# Fitting a nanobody to an acidic helical surface

How does a binder hold on to a surface lined with carboxylates? Acidic side chains are comfortable in water, and covering them is costly unless the binder supplies polar partners in return. Our site, on a DUF732 domain-containing protein from Mycobacteriaceae, mixes such groups with aromatic and aliphatic side chains, mostly on helices. All structures and outcomes here come from computational prediction, and none has been tested experimentally.

The target sequence is: MSLRSLARESAPAAIASAAAALVMAFGGAPHASAAPAPELEYLYNVMVRRHYNFPNSTEALNYGYGICDKVSRGESYGHLMGDLRSDLATSDEGEASYLMSYSVNLLCPQSIWQLRNSAAQYRPPAP

The starting nanobody is: DVQLVESGGGLVQPGGSLRLSCAASGFTFSDYHMGWFRQAPGKEREFIGAIFGGSGIAYYAVSEKGRFTISRDNSKNTLYLQMNSLRPEDTAVYYCAARRKFSVSSSSPSYWDYWGQGTLVTVSS

In silico complex, binder last:
Amino acid sequence: MSLRSLARESAPAAIASAAAALVMAFGGAPHASAAPAPELEYLYNVMVRRHYNFPNSTEALNYGYGICDKVSRGESYGHLMGDLRSDLATSDEGEASYLMSYSVNLLCPQSIWQLRNSAAQYRPPAP
Amino acid sequence: DVQLVESGGGLVQPGGSLRLSCAASGFTFSDYHMGWFRQAPGKEREFIGAIFGGSGIAYYAVSEKGRFTISRDNSKNTLYLQMNSLRPEDTAVYYCAARRKFSVSSSSPSYWDYWGQGTLVTVSS
């Protein structure tokens, strides 16, 4: 009797590597109990626009802050690429880079230069 | 043959610590996210937390508030649960579980593909 793994592909794809040039738009309304605007923008982009298969906002935020911790500890863009492609079950580097970019730009902007510096040295495997 | 075998359960005093292990075989360990659940007598199976297969990023149910730490060693195909500041309410059978990377819900038992048989943890004086 064979045990069939139920694979739930995180989907897809479409990576706008153009950066998530996310503008922090403030509504001007009081935010008495709301999450900070960068966290809300992160959640919108990873759960709504791009449909990464995080089952809830807590898991999505924890993942993004986990990326932040790895960058702050010195993990390179190439290692993060491997980690995220493995977690997302994808060969699409754009999908992984989108998630990295949104995490660092919105959740830990103080680490942007660490990520950018190692990304500048990254060379994808030859075809 | 997928197997998940928990170990390290036993009797421990309140305030004590215990480390559970889950040995995995029959699948490529790093291809799976791993998690811990527990089931107290007469209660439903409760999600404790999980850890991603590639990155090693962990997340926890809110109720665990920093007393528990999940880790994994992909070179040993082993998942760990470090439990500190144990209380009688932590008495339960503890299960490890595996799910294929990225599933829709990590907190519901129905989305986990493989399960161990459980190890009993008893916290009492």

Numbering runs sequentially along each chain, without an antibody scheme.

At the start, the binder's CDR2 lays F52 and I57 against target Y63, while its G54 and S55 hydrogen-bond to target D87. Binder H33, in CDR1, also rests on that aspartate. Binder Y59 and R99 engage target E59, and binder F102 lies against target N53, F54 and L88. We build each mutant on the best design so far, the working design, and compare it with that design. Mutations always name binder residues.

## CDR3 and the CDR2 turn

We begin with R100V, F102Y and Y114W, all in CDR3. Predicted affinity decreases sharply. Of the original residues, only F102 makes steady contact, with target N53, F54 and L88. An added hydroxyl may be awkward there, but the mutant cannot be placed reliably on the target, and the other mutations could matter through loop shape.

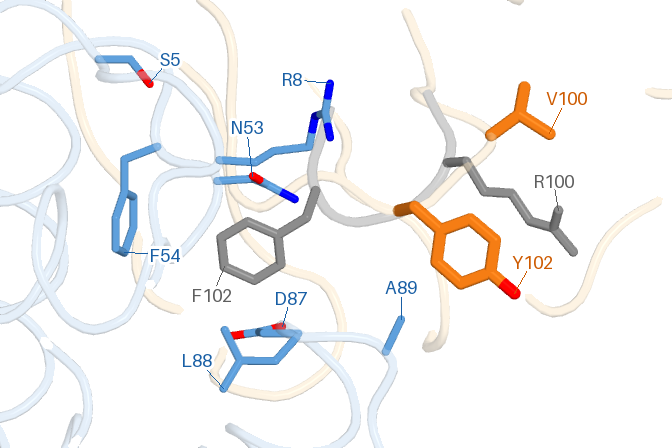
F102Y and R100V near target N53, F54 and L88, with old side chains in gray, new ones in orange and target residues in blue. Here and below, any dashes link polar atoms that lie close in one sampled model; the description keeps to bonds found in a majority of the models.

Now take G53R, G54H and S55H, consecutive positions in CDR2. The predicted effect is strongly negative. In the working design, G53 grazes target D87, G54 bonds to it through the backbone, and S55 hydrogen-bonds to target K70 and D87. No trustworthy binding mode emerges for the mutant. So much added bulk at once may disturb this turn.

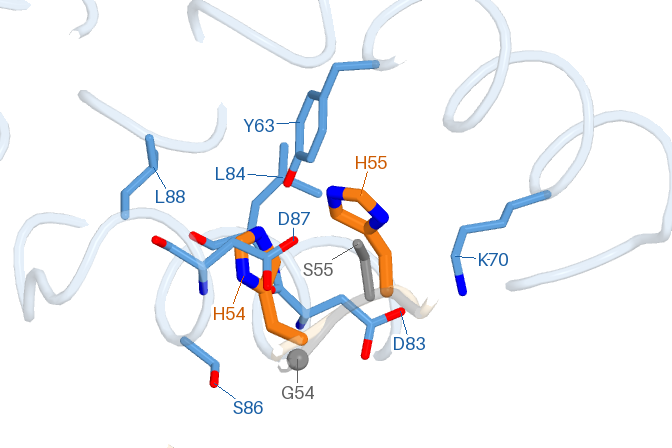
S55H and G54H, overlaid on the earlier pose, beside target K70, D83 and D87.

Combining G53W in CDR2 with S105I and Y111F in CDR3 is predicted to be highly deleterious. Neither CDR3 residue has a steady partner beforehand, and the glycine only brushes target D87. With the mutant's placement uncertain, the contacts do not explain the loss.

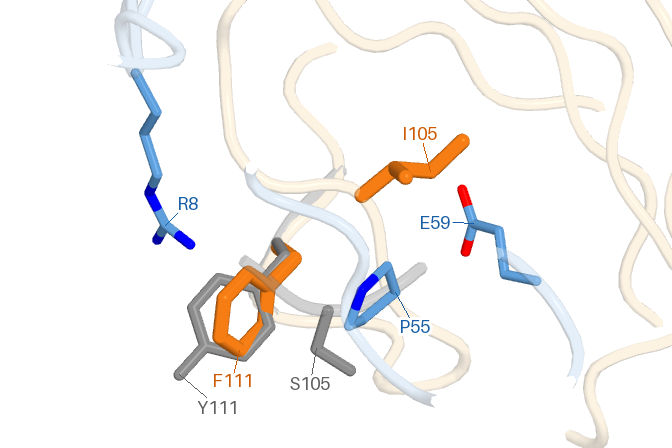
S105I and Y111F, superimposed on the earlier pose, with target R8, P55 and E59.

With F52H, S55M and F102Y, the nanobody is expected to be a much weaker binder. Each mutation alters a contact residue, and the resulting complex is uncertain. Histidine offers less hydrophobic surface than phenylalanine to target Y63, and methionine lacks the serine hydroxyl that suits target D87. Either could contribute. We keep the starting design.

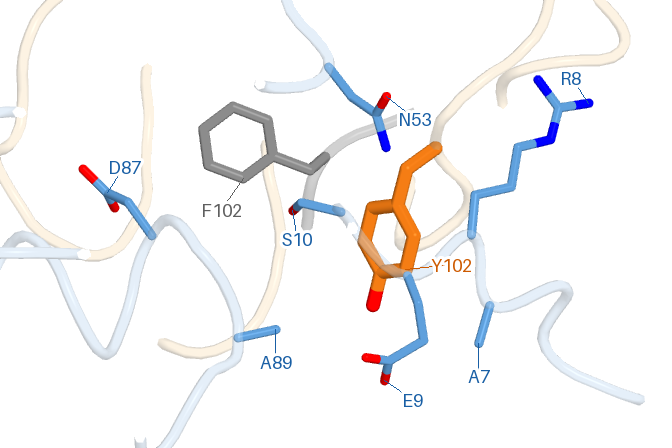
F102Y, laid onto the earlier pose, near target N53, D87 and A89.

Next come G53R and Y59N in CDR2, with F102K in CDR3. Predicted affinity increases greatly, and this becomes the working design. Where glycine offered almost nothing, binder R53 hydrogen-bonds to target S86, including its backbone, and lies against target S86 and A89. Binder N59 stays against target E59 but now hydrogen-bonds to target N62. Binder K102 gives up the aromatic packing and only skims target L88 and A89.

The nanobody also shifts. The backbone of binder A58 gains a hydrogen bond to target N62. Target E59 loses its packing with binder F52 and its salt bridge with binder R99, and binder K101 releases the backbone of target S86. The new polar contacts plausibly outweigh these losses, though no single mutation can take the credit. Notice that G53R also appeared alongside the histidines: the same mutation can belong to very different outcomes.

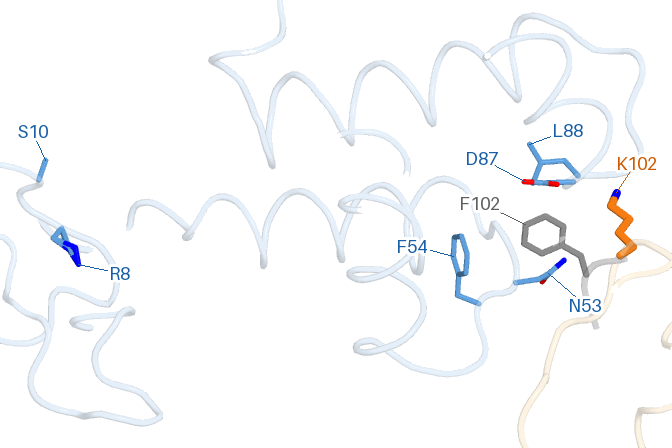
F102K with target N53, F54, D87 and L88.

## The helix face and the S86 edge of the target

On this background we try H33Y, I57L and S105Y, one in each CDR. The predicted effect is negative and large. Beforehand, H33 rests on target D87, I57 fits against target Y63, G66, I67 and K70, and S105 just reaches target P55. The mutant has no dependable placement. Leucine's different branching might fit the helix poorly, but either tyrosine could also crowd the interface.

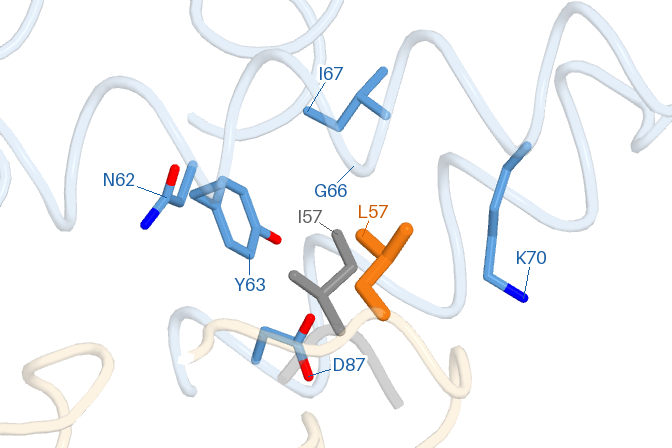
I57L beside target Y63, G66, I67 and K70.

F52D, R53N and I57N together are predicted to be severely deleterious. The hydrophobic side chains that covered target Y63 become small and polar, and the arginine reaching target S86 is shortened. We cannot trust the new geometry, but losing that cover while adding a carboxylate near target D87 is a likely cost.

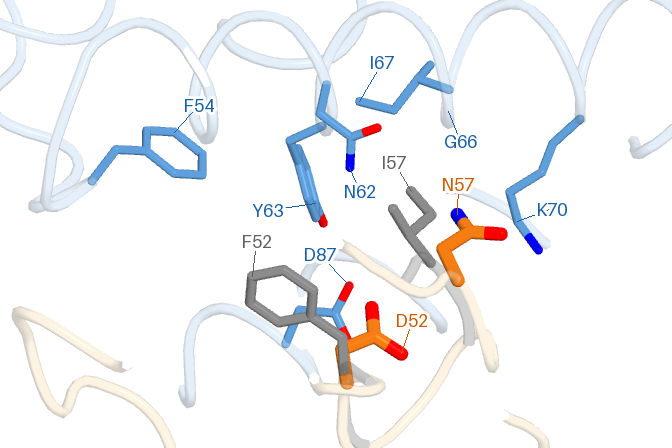
F52D and I57N, overlaid on the earlier pose, near target Y63, G66 and D87.

The mutant carrying R53Y, K102V and S105M is expected to be a far weaker binder. The original CDR3 residues touch the target only lightly, so suspicion falls on losing the arginine's hydrogen bonds to target S86. That remains an inference, since no convincing complex is predicted.

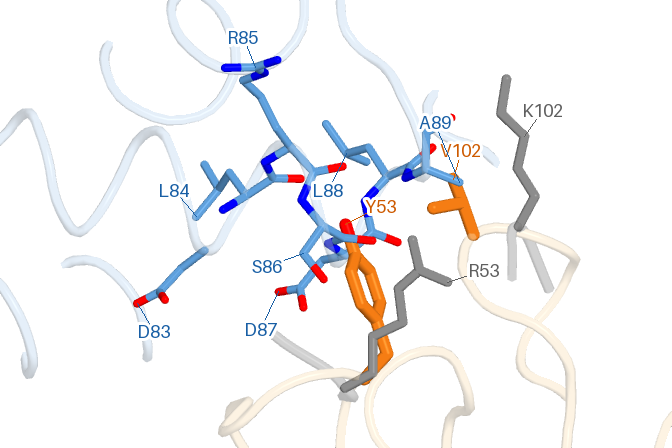
R53Y and K102V, placed on the earlier pose, with target S86, L88 and A89.

What about R53E, S55G and S106A? Predicted affinity decreases steeply, and the binding mode is left unresolved. Glutamate cannot donate hydrogen bonds to target S86 as arginine does, and it brings negative charge to an acidic surface. Glycine removes the hydroxyl beside target D87. These seem likelier causes than changing binder S106, which merely brushes target E59.

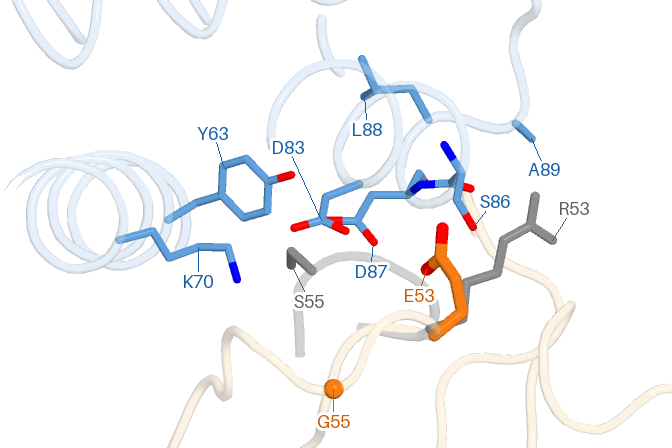
R53E and S55G, superimposed on the earlier pose, near target D83, S86 and D87.

## Around the target's D83 and D87

We turn to F52Y and G54S in CDR2, with K101T in CDR3. The predicted effect is positive, and all three mutations join the working design. Binder Y52 keeps the ring against target Y63 and D87. Binder S54 retains the backbone bond to target D87 and adds packing and a hydrogen bond with target D83. Binder position 101 has no steady partner before or after, while binder S105 gains a hydrogen bond to target E59. A small hydroxyl meeting a carboxylate is an attractive explanation, although G54S is not tested alone.

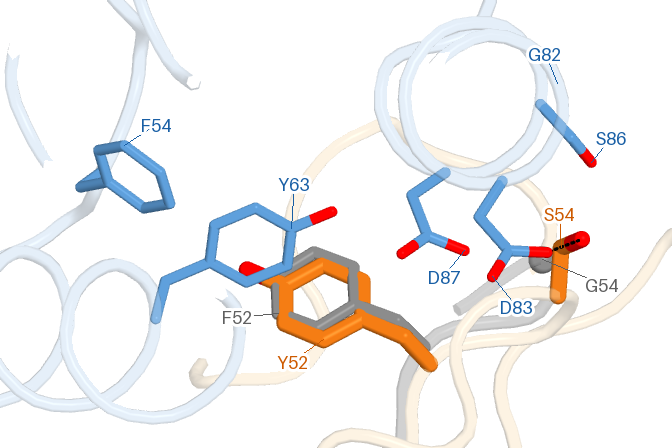
G54S and F52Y with target Y63, D83 and D87.

Introducing S54D, S55V and N59H is predicted to be strongly deleterious. The working design's serines hydrogen-bond to target D83 and D87, and its N59 to target N62. The mutant's contacts cannot be assigned, but aspartate probably repels the target's acids, and the valine side chain cannot hydrogen-bond to them.

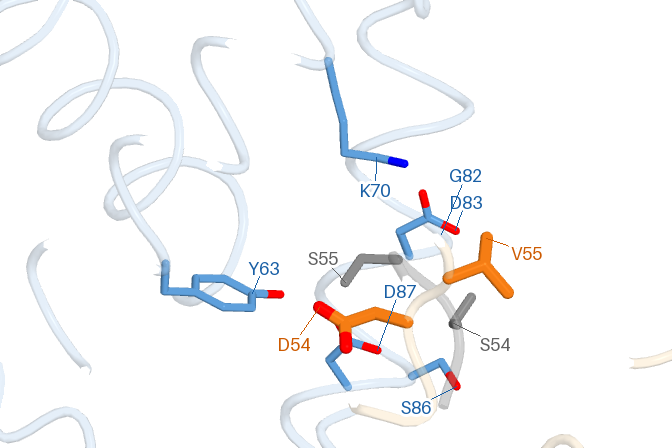
S55V and S54D, laid onto the earlier pose, beside target K70, D83 and D87.

With S55E, A58I and K102S, predicted affinity decreases markedly. In the current working design, K102 lies against target L88 and forms a salt bridge with target E95, which serine cannot reproduce. Glutamate at binder position 55 would face target D83 and D87. Binder A58 bonds to target N62 through its backbone, so isoleucine's role is harder to judge, especially without a reliable complex.

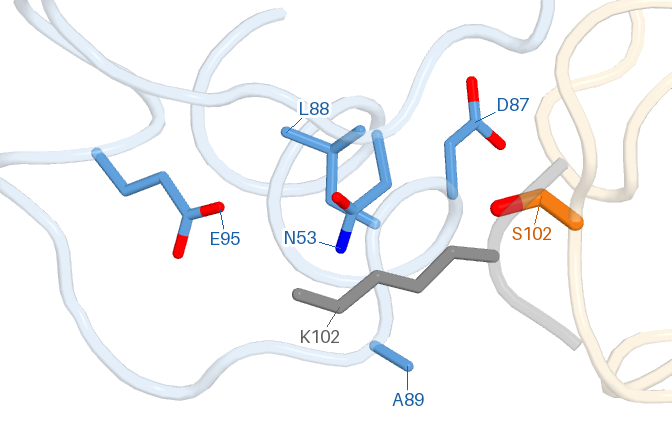
K102S, overlaid on the earlier pose, near target L88, A89 and E95.

Now consider Y52R, S54K and S103D. This mutant is expected to be a much weaker binder. It replaces the ring on target Y63, the serine bonded to target D83, and a CDR3 serine that grazes target N53, P55 and E59. Its placement is uncertain, but the result suggests that positive charge in CDR2 is no guarantee of a fit to this acidic site.

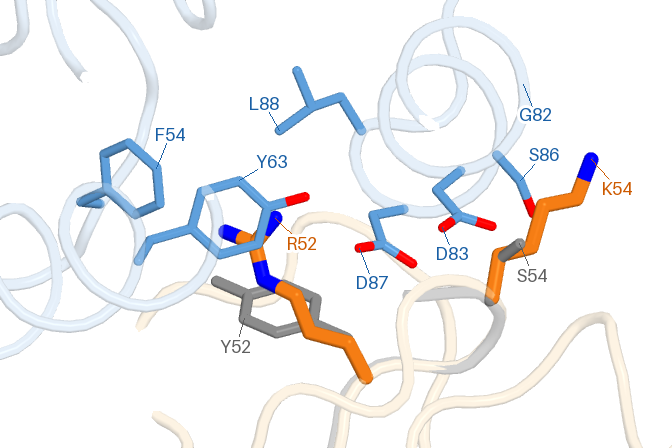
Y52R and S54K, superimposed on the earlier pose, with target Y63, D83 and D87.

## The CDR3 rim and its CDR2 neighbors

For S55K, K102R and S103L, the predicted effect is strongly negative. Arginine preserves the charge that pairs with target E95, and binder S103 makes only glancing contacts. No clear binding mode survives, so we can only suspect that lysine fits poorly where the compact S55 sits among target K70, D83 and D87.

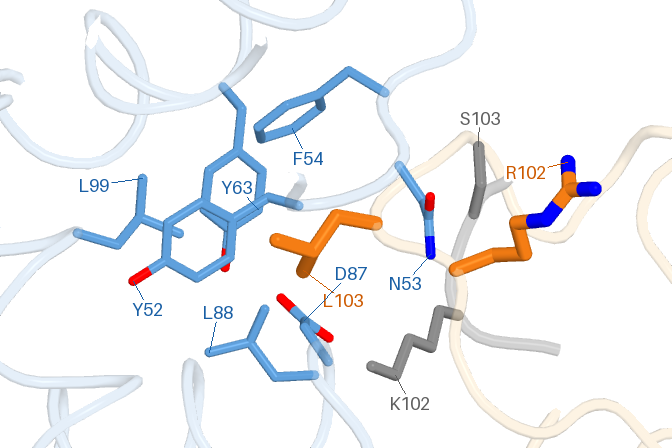
K102R and S103L near target N53, F54 and L88.

R53L, S54F and S103N are predicted to be highly deleterious together. Here we can read the new contacts. Binder L53 loses the hydrogen bonds to target S86 and scarcely reaches target D87. Binder F54 keeps its backbone bond to target D87 and lies against target D83 and S86, but no longer hydrogen-bonds to D83. Binder N103 stays peripheral. Elsewhere, binder H33 lets go of target D87, and binder S55 stops packing against target D83. Hydrophobic contact appears to be a poor substitute for this polar network.

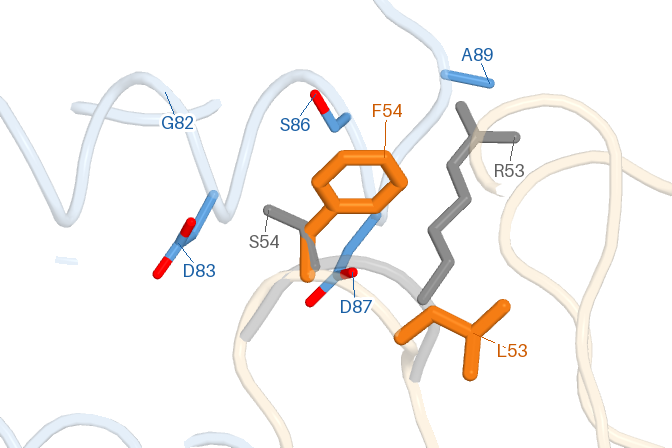
S54F and R53L beside target D83, S86 and D87.

When we make R53K, N59D and S103Y, predicted affinity decreases greatly. Lysine keeps the charge but lacks the branched donor group that arginine offers target S86. Aspartate puts an acid beside target E59, replacing the amide bonded to target N62, and tyrosine adds bulk at the rim. With no credible placement, we cannot separate these possible causes.

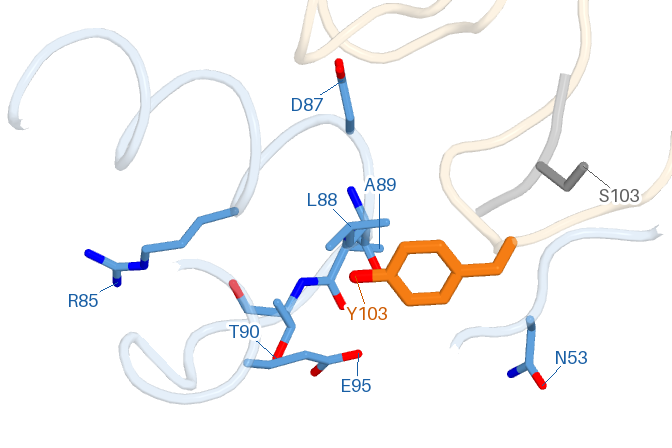
S103Y, laid onto the earlier pose, with target N53, L88 and E95.

## The interface as a whole

The best design carries F52Y, G53R, G54S, Y59N, K101T and F102K. It is expected to be a far stronger binder than the start, and its interface is predicted with confidence.

Its sequence is: DVQLVESGGGLVQPGGSLRLSCAASGFTFSDYHMGWFRQAPGKEREFIGAIYRSSGIANYAVSEKGRFTISRDNSKNTLYLQMNSLRPEDTAVYYCAARRTKSVSSSSPSYWDYWGQGTLVTVSS

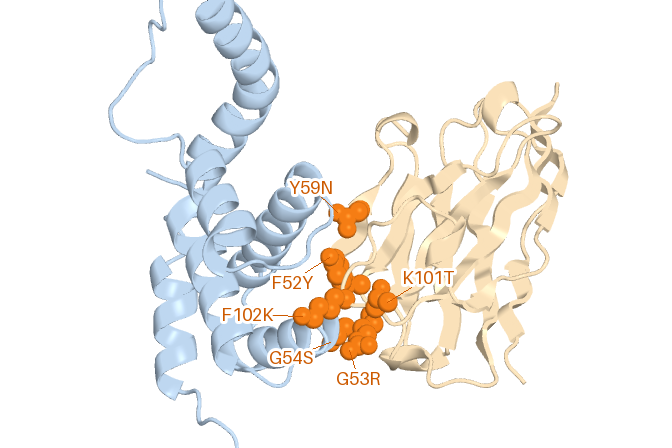
The whole final complex, with the target in pale blue, the binder in pale orange and side chains that differ from the start as orange spheres.

What does this target want? Because the mutations came in groups, individual preferences are inferences, but the predictions favor an interface carried by CDR2. An aromatic ring at binder position 52 and isoleucine at 57 cover the helix around target Y63. Arginine at binder position 53 reaches target S86, and small serines at 54 and 55 meet target D83 and D87. The binder's A58 backbone and a neutral amide at 59 engage target N62. Binder H33, K102 and S105 add support at target D87, E95 and E59, respectively.

The predictions disfavor combinations that put acids into CDR2, strip its hydrophobic cover, or load binder positions 54 and 55 with bulk. Every mutant that replaces binder S55 or R53 is predicted to bind much more weakly. What they favor is a well-placed hydrogen-bond donor of suitable size at each polar spot, beside a compact hydrophobic patch.